# Reading a Nanobody Interface on a Bacterial DUF4376 Domain

The target is a DUF4376 domain-containing protein from bacteria, and the binder is a nanobody, a single antibody domain that reaches its target mainly through three loops, CDR1 to CDR3. The structures and binding effects described here were all computed; however plausible, they are predictions, not measurements.

Target: MSHVWTVQALDYAVSSGGKTNVVGTVHWRATKTQGDDIVEVYGTVGLADPGDTFIEWAKVTQADAIAWAKAALGSDEVTRLEASLDAQLTEKITPTTGSGRPWAA

Starting nanobody: QVQLVETGGGLVQAGGSLRLSCAASGSISSIKIMGWFRQAPGKEREFVATIFLYIGVTYYADSVKGRFTISRDNGKNMVYLQMHSLKPEDTAIYYCAASRGYDYDGDEGYDYWGQGTQVTVSS

Predicted complex (target, then binder):
């Protein structure tokens, strides 16, 4: 099973460096699913300034934003996040800990 | 349709420096990354360096880290490979490549290729 990355939102500066609606922050989420069991991690990452190579807000795709987020996080952090999902899913499917209130039963 | 033209190749002594240039033209608005590959005689083409055009993140093959720098000239659709401390092992045809995607370290991830420029490093 693969890790699925999505982008929940992009934060942008209305004006920056003579450009309009410049994306500066990616709100990302990563999930892993097995059957009905879903685990997730999420966060934000800042992007470097685009320089002269600029893409208009209306033309930014989710694939672009995912690639930018992964590049900005770096490969070690992406690996760590995906390993965290793997561990969380394993614990969810085969729990080694639990919590509850015995008096509420 | 994207065209890539490499310039700047040549003969240089070991320890020397060289700068390669790649000019992109045509339908370039869809290009997400540009990079450099090289192919020595009798070997497979190998990844050298890439740059994400929009956010400026760079990646390098281990064999060139610290010696080569990829950069872009904003506004001129140019990408450069600055090579320092050249070794005879760097002798190859250097190819500029461009992709509409983000798979940067294998030649199958690139959609457009230049004709190549020869770099020869003498011992």
């Amino acid at each position: 099973m693969s890790h699925v990355w999505t982008v929940q939102a992009l934060d942008y500066a209305v004006s920056s460096g003579g450009k309009t609606n410049v994306v500066g922050t990616v709100h990302w989420r990563a999930t892993k699913t097995q059957g009905d069991d879903i685990v997730e991690v999420y966060g934000t990452v800042g992007l470097a300034d685009p320089g002269d190579t600029f893409i208009e807000w209306a033309k930014v795709t989710q694939a672009d934003a995912i690639a930018w987020a992964k590049a900005a996080l770096g490969s070690d952090e992406v690996t760590r996040l995906e390993a965290s999902l793997d561990a969380q899913l394993t614990e969810k499917i085969t729990p080694t800990t639990g919590s509850g209130r015995p008096w509420a039963a | 349709q994207v065209q890539l033209v490499e310039t700047g190749g040549g003969l240089v002594q070991a320890g020397g420096s060289l700068r390669l240039s790649c000019a992109a033209s045509g339908s370039i608005s869809s290009i997400k990354i540009m990079g450099w590959f090289r192919q020595a005689p009798g070997k497979e083409r190998e990844f050298v360096a890439t740059i994400f055009l929009y956010i400026g993140v760079t990646y390098y093959a281990d064999s060139v880290k610290g010696r080569f720098t990829i950069s872009r000239d904003n506004g001129k659709n140019m990408v450069y490979l600055q090579m320092h401390s050249l070794k005879p092992e760097d002798t190859a045809i250097y190819y500029c490549a461009a992709s509409r995607g983000y798979d940067y370290d294998g030649d199958e991830g690139y959609d457009y290729w230049g004709q190549g420029t020869q770099v020869t490093v003498s011992s």

Residues are numbered sequentially along each chain. The starting design sat across a target helix and a neighboring loop. From CDR2, Phe52 and Val57 rested against the target's Ala71, Ile55 against its Trp68, and Tyr54 against its Thr53, Phe54, Ile55 and Trp68. Lys32 in CDR1 formed a salt bridge with the target's Asp64. Tyr102 in CDR3 hydrogen-bonded to Asp64 and Trp68 and also packed against Ala67.

Each mutant below was built on the reference, the best design so far. Its substitutions were carried forward only if predicted binding improved.

## The aromatic patch and its neighbors

The predicted effect on binding of arginine in place of both Phe52 and Tyr54 was strongly detrimental. In the reference, these CDR2 rings covered Ala71 and the Thr53-to-Trp68 patch of the target. Neither arginine could be placed with confidence. A likely reason is that charged side chains are a poor match for so nonpolar a surface.

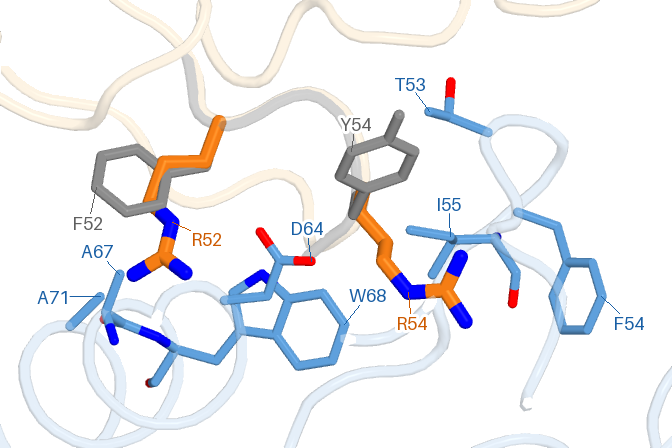
Arginine in place of Phe52 and Tyr54, laid onto the earlier design's pose near the target's Phe54, Trp68 and Ala71, with old side chains gray, new ones orange and target residues blue. These views use one predicted model apiece and draw its polar contacts as dashes; the text follows the consensus of the predictions, so the two can differ.

With tyrosine in place of Phe52 and tryptophan in place of Tyr102, the predicted effect on binding was again strongly negative. Phe52 had touched Ala71, while Tyr102 had both packed and hydrogen-bonded at the target's Asp64 and Trp68. The model settled on no reliable position for either newcomer. Tryptophan is bulkier than tyrosine and lacks its hydroxyl, which may have cost the CDR3 contact, though the two changes cannot be separated.

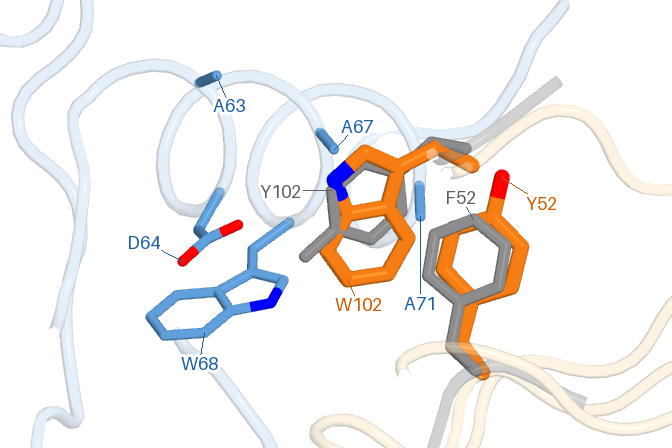
Tyrosine in place of Phe52 and tryptophan in place of Tyr102, near the target's Asp64, Ala67, Trp68 and Ala71.

Lysine in place of Tyr54 and arginine in place of Ile55 yielded a binder predicted to grip the target far less firmly than the reference. Both original residues had packed against the target's Trp68, and Tyr54 had also covered its loop. Those contacts were not confidently replaced, perhaps because two positive charges had taken over from largely nonpolar side chains.

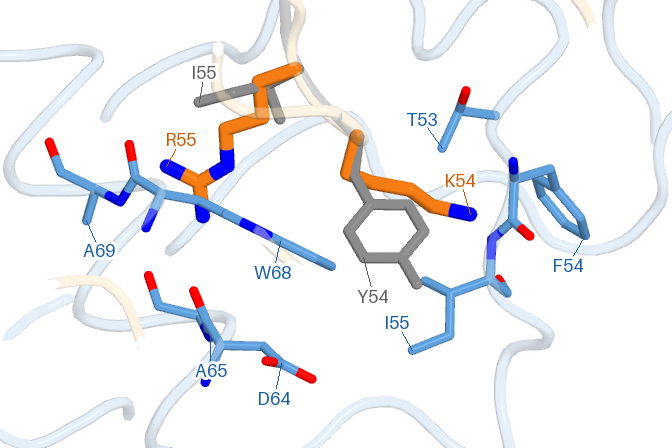
Lysine in place of Tyr54 and arginine in place of Ile55, laid onto the earlier design's pose near the target's Phe54, Ile55 and Trp68.

## From the CDR1 lysine through CDR2

The next mutant carried asparagine in place of Lys32 and phenylalanine in place of Tyr59; its predicted target binding was greatly diminished. Lys32 had held the salt bridge to the target's Asp64, whereas Tyr59, late in CDR2, had made only slight contact with Ala71. Asparagine is uncharged and cannot form that salt bridge, which probably mattered more than the faint contact at 59.

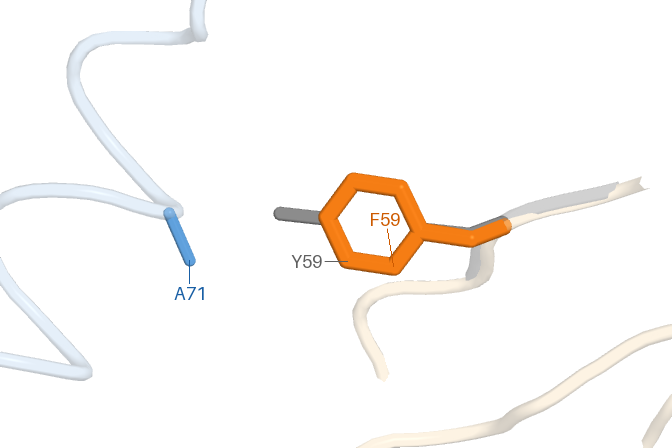
Phenylalanine in place of Tyr59, laid onto the earlier design's pose beside the target's Ala71.

Alanine in place of Leu53 and threonine in place of Ile55 made predicted binding much weaker. Leu53 had no lasting contact with the target, but Ile55 had packed against Trp68. Threonine is smaller and more polar than isoleucine, so it may have offered that ring less nonpolar surface. Neither substitute was placed confidently.

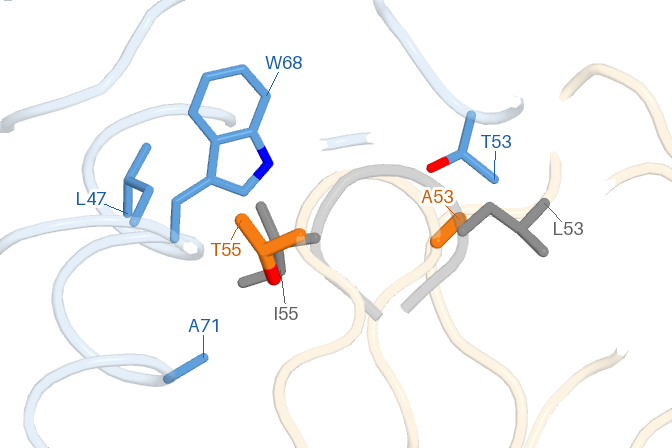
Threonine in place of Ile55 and alanine in place of Leu53, near the target's Leu47, Thr53, Trp68 and Ala71.

Next in the log came phenylalanine in place of Leu53 and tryptophan in place of Tyr54. Predicted affinity for the target worsened, though less drastically. Position 54 kept an aromatic ring, yet the model could not say with confidence where it, or the new Phe53, would lie. Tryptophan's extra bulk may have been awkward there, but the contacts alone do not settle it.

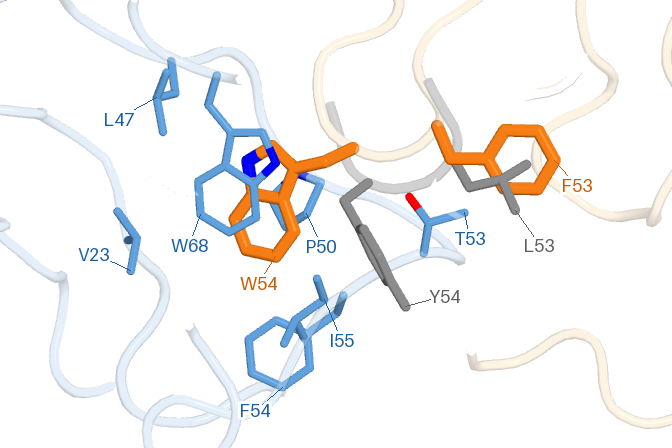
Tryptophan in place of Tyr54 and phenylalanine in place of Leu53, near the target's Pro50, Thr53, Phe54, Ile55 and Trp68.

The predicted effect on binding of proline in place of Ile55 and serine in place of Gly109 was detrimental. Gly109, in CDR3, had no steady contact to lose, while Ile55 had packed against the target's Trp68. Proline is nonpolar too, but smaller and more rigid, which may have weakened that packing. The mutant's uncertain pose leaves this open.

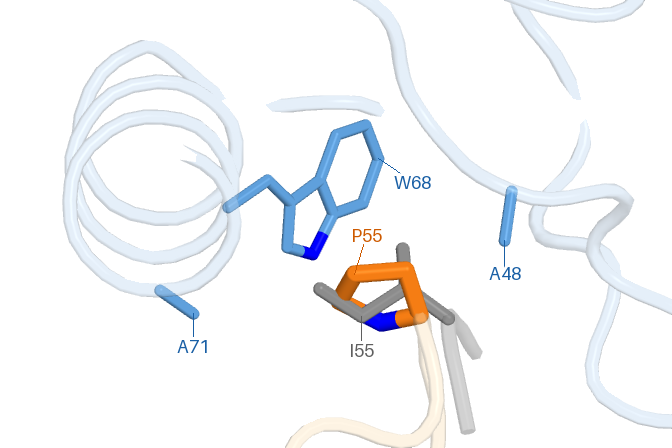
Proline in place of Ile55, near the target's Ala48, Trp68 and Ala71.

For isoleucine in place of Leu53 and aspartate in place of Tyr54, the predicted effect on binding was strongly negative. The change at 53 swapped one nonpolar side chain for another at a spot without steady contact. At 54, a small, negatively charged residue replaced the ring that had covered the target's Phe54, Ile55 and Trp68, a plausible cause of the loss. No dependable new contacts emerged.

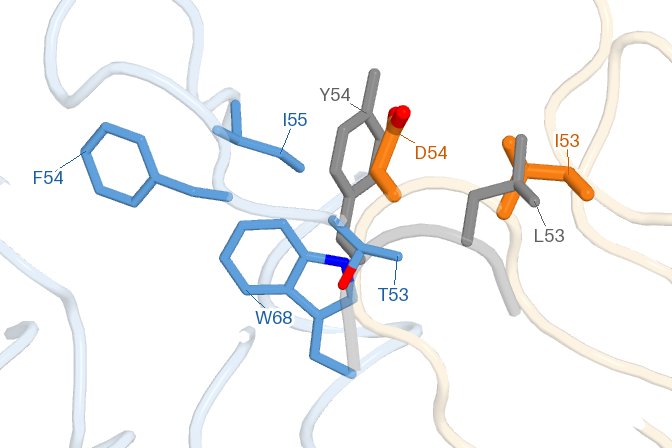
Aspartate in place of Tyr54 and isoleucine in place of Leu53, near the target's Thr53, Phe54, Ile55 and Trp68.

Aspartate in place of Leu53 and lysine in place of Tyr102 gave a binder predicted to hold the target far less firmly than the reference. Lysine's positive charge might seem suited to the target's Asp64, but it has no aromatic ring to set against Ala67 and Trp68. That may explain the result, although the new residues' positions were uncertain and Asp53 could have contributed.

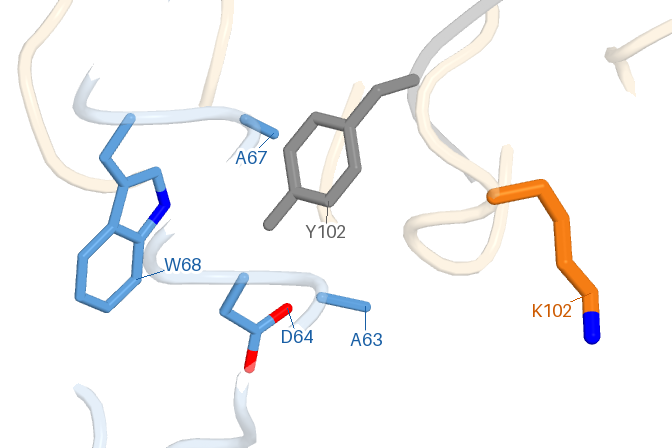
Lysine in place of Tyr102, laid onto the earlier design's pose near the target's Asp64, Ala67 and Trp68.

## The two ends of CDR2

Then came the mutant with tryptophan in place of Phe52 and lysine in place of Gly56; its predicted target binding was enhanced. Trp52 reached Ala67 and Trp68 as well as Ala71. Lys56, where glycine had made no steady contact, packed against the target's Asp49 and formed a backbone-to-backbone hydrogen bond with it. Tyr54 gained a similar bond to Gly51. The larger aromatic surface at 52 probably helped, but the two substitutions were not tested apart. Both joined the reference.

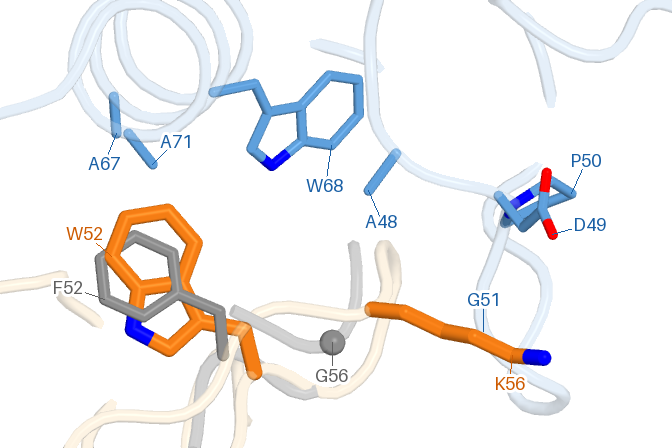
Tryptophan in place of Phe52 and lysine in place of Gly56, near the target's Asp49, Gly51, Ala67, Trp68 and Ala71.

Leucine in place of both Tyr54 and Lys56 made predicted binding weaker. Leu54 still packed against the target's Ile55 and Trp68, and Leu56 against Pro50, while the binder's Ile55 and Arg72 picked up contacts with Leu47 and Thr53. But the backbone hydrogen bonds to Gly51 and Asp49 disappeared. Nonpolar packing alone, it seems, did not make up for what was lost.

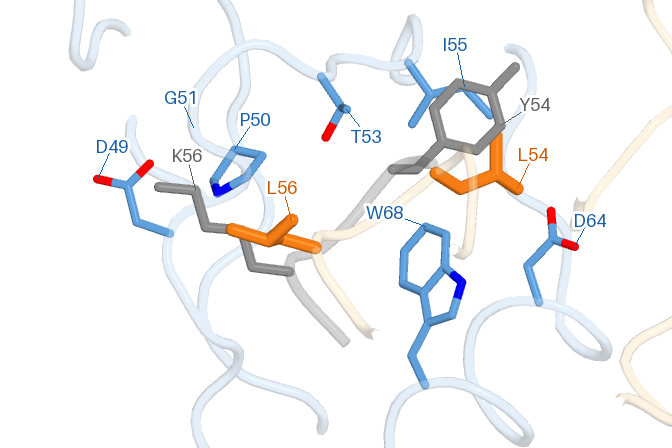
Leucine in place of Tyr54 and Lys56, near the target's Asp49, Pro50, Gly51, Ile55 and Trp68.

Another entry paired glutamate in place of Leu53 with aspartate in place of Tyr59. Predicted affinity for the target worsened greatly. Glu53 packed against the target's Thr53, but Tyr59's light touch on Ala71 was gone, as were the backbone bonds from Tyr54 and Lys56. Two added negative charges probably sat badly near a loop that carries Asp49 and Asp52.

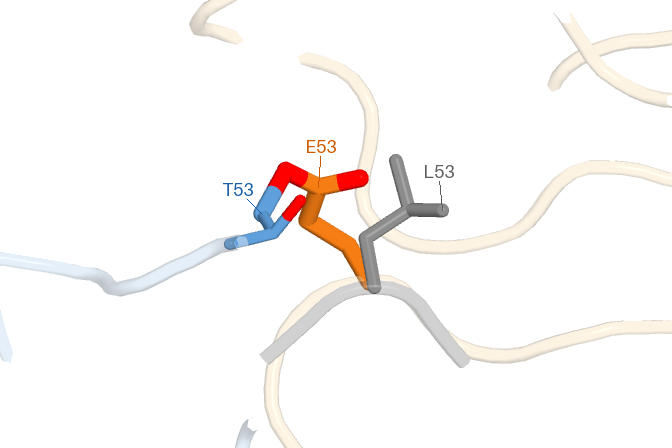
Glutamate in place of Leu53, near the target's Thr53.

## CDR1 and the tip of CDR2

The predicted effect on binding of leucine in place of Lys32 and proline in place of Tyr54 was strongly detrimental. Leucine has no charge with which to keep the salt bridge to the target's Asp64, and proline has no aromatic ring to cover its loop. Either loss could account for the drop; no confident arrangement emerged to distinguish them.

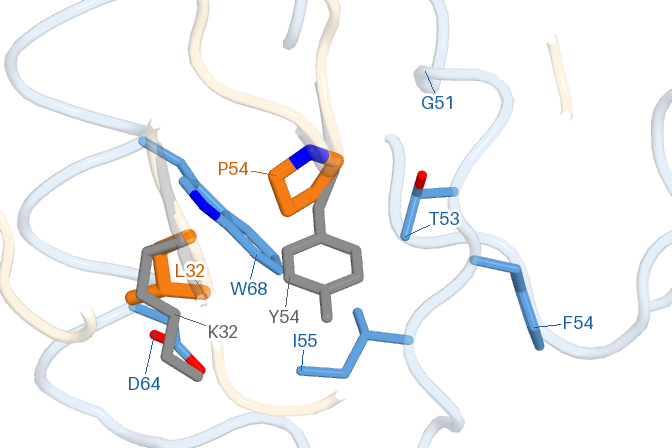
Proline in place of Tyr54 and leucine in place of Lys32, laid onto the earlier design's pose near the target's Gly51, Phe54, Asp64 and Trp68.

With threonine in place of Ile28 and phenylalanine in place of Leu53, the predicted effect on binding was strongly positive. Position 28, in CDR1, had no steady target contact before or after. At 53, a residue that had only brushed the loop now made backbone-to-backbone hydrogen bonds with the target's Asp52 and Thr53. Lys56 also gained a salt bridge with Asp52, a natural pairing of opposite charges, while Tyr54 lost its packing on Phe54. The contacts point toward 53, but do not prove that it acted alone. Both substitutions entered the reference.

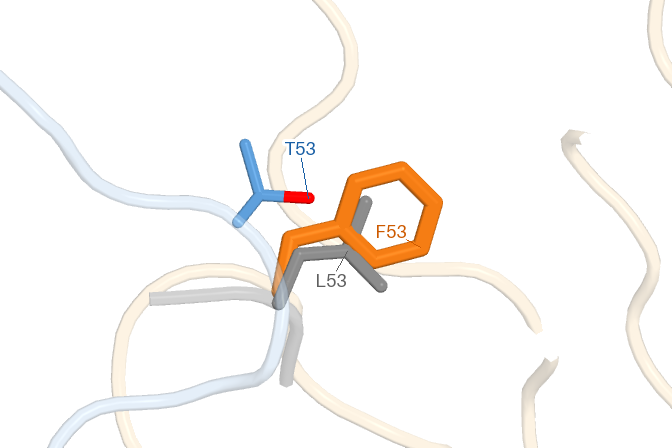
Phenylalanine in place of Leu53, near the target's Thr53.

Serine in place of Lys32 and methionine in place of Phe53 yielded a binder predicted to grip the target far less firmly than the new reference. Serine, being uncharged, could not maintain the salt bridge to Asp64. Methionine is nonpolar but not aromatic, and the backbone bonds formed at 53 were no longer confidently seen. The shares of blame remain unclear.

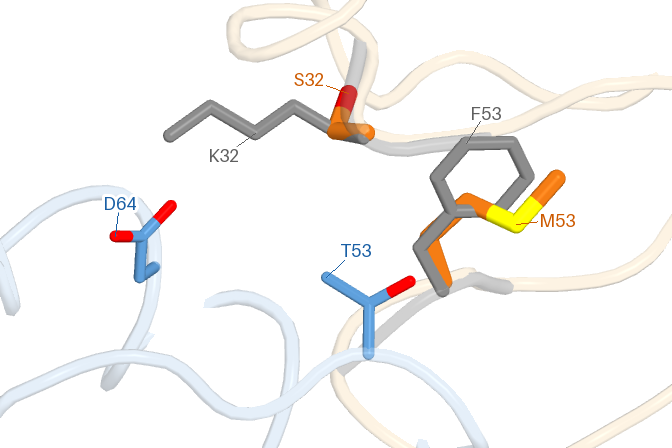
Methionine in place of Phe53 and serine in place of Lys32, laid onto the earlier design's pose near the target's Thr53 and Asp64.

Phenylalanine in place of Tyr54 and methionine in place of Tyr102 made predicted binding much weaker. Phe54 retained the ring and lost only the hydroxyl, for which no hydrogen bond had been seen. Met102 lost both ring and hydroxyl at a position that had packed and hydrogen-bonded, so it is the likelier culprit, though not an isolated one.

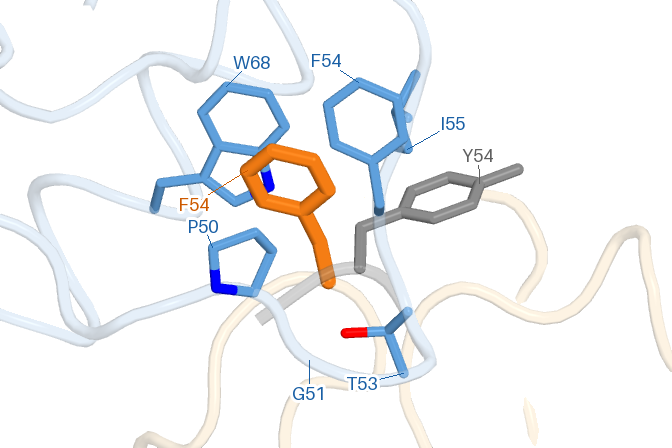
Phenylalanine in place of Tyr54, near the target's Pro50, Gly51, Thr53, Ile55 and Trp68.

## The assembled interface

The best design therefore carried Thr28, Trp52, Phe53 and Lys56, and was predicted to bind far more strongly than the starting nanobody.

Final nanobody: QVQLVETGGGLVQAGGSLRLSCAASGSTSSIKIMGWFRQAPGKEREFVATIWFYIKVTYYADSVKGRFTISRDNGKNMVYLQMHSLKPEDTAIYYCAASRGYDYDGDEGYDYWGQGTQVTVSS

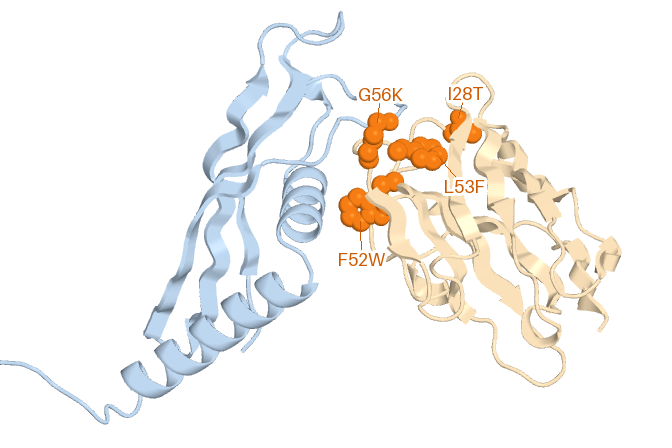
The whole final complex, with the target pale blue, the binder pale orange and the side chains that differ from the start shown as orange spheres.

## What this target wants from a binder

The predictions favor a positive charge at 32, facing the target's Asp64: asparagine, leucine and serine all accompanied large losses. They favor tyrosine at 102, where ring and hydrogen bonds work together; tryptophan, lysine and methionine all fared much worse.

In CDR2, they favor a broad aromatic residue at 52, with tryptophan the best seen, and tyrosine at 54, where no replacement helped. Isoleucine suits 55, against the target's Trp68; arginine, threonine and proline all came with losses. Lysine at 56 fits the acidic loop around Asp49 and Asp52. Phenylalanine at 53 looked good only once Trp52 and Lys56 were present; an earlier attempt, alongside Trp54, did not help.

What to avoid, on this evidence, is charge at 54 or 55, acidic residues at 53, and loss of the lysine at 32. Every mutant changed two positions at once, so these are well-supported leanings rather than isolated effects. Positions 28, 59 and 109 made little or no contact, and their own influence remains unknown.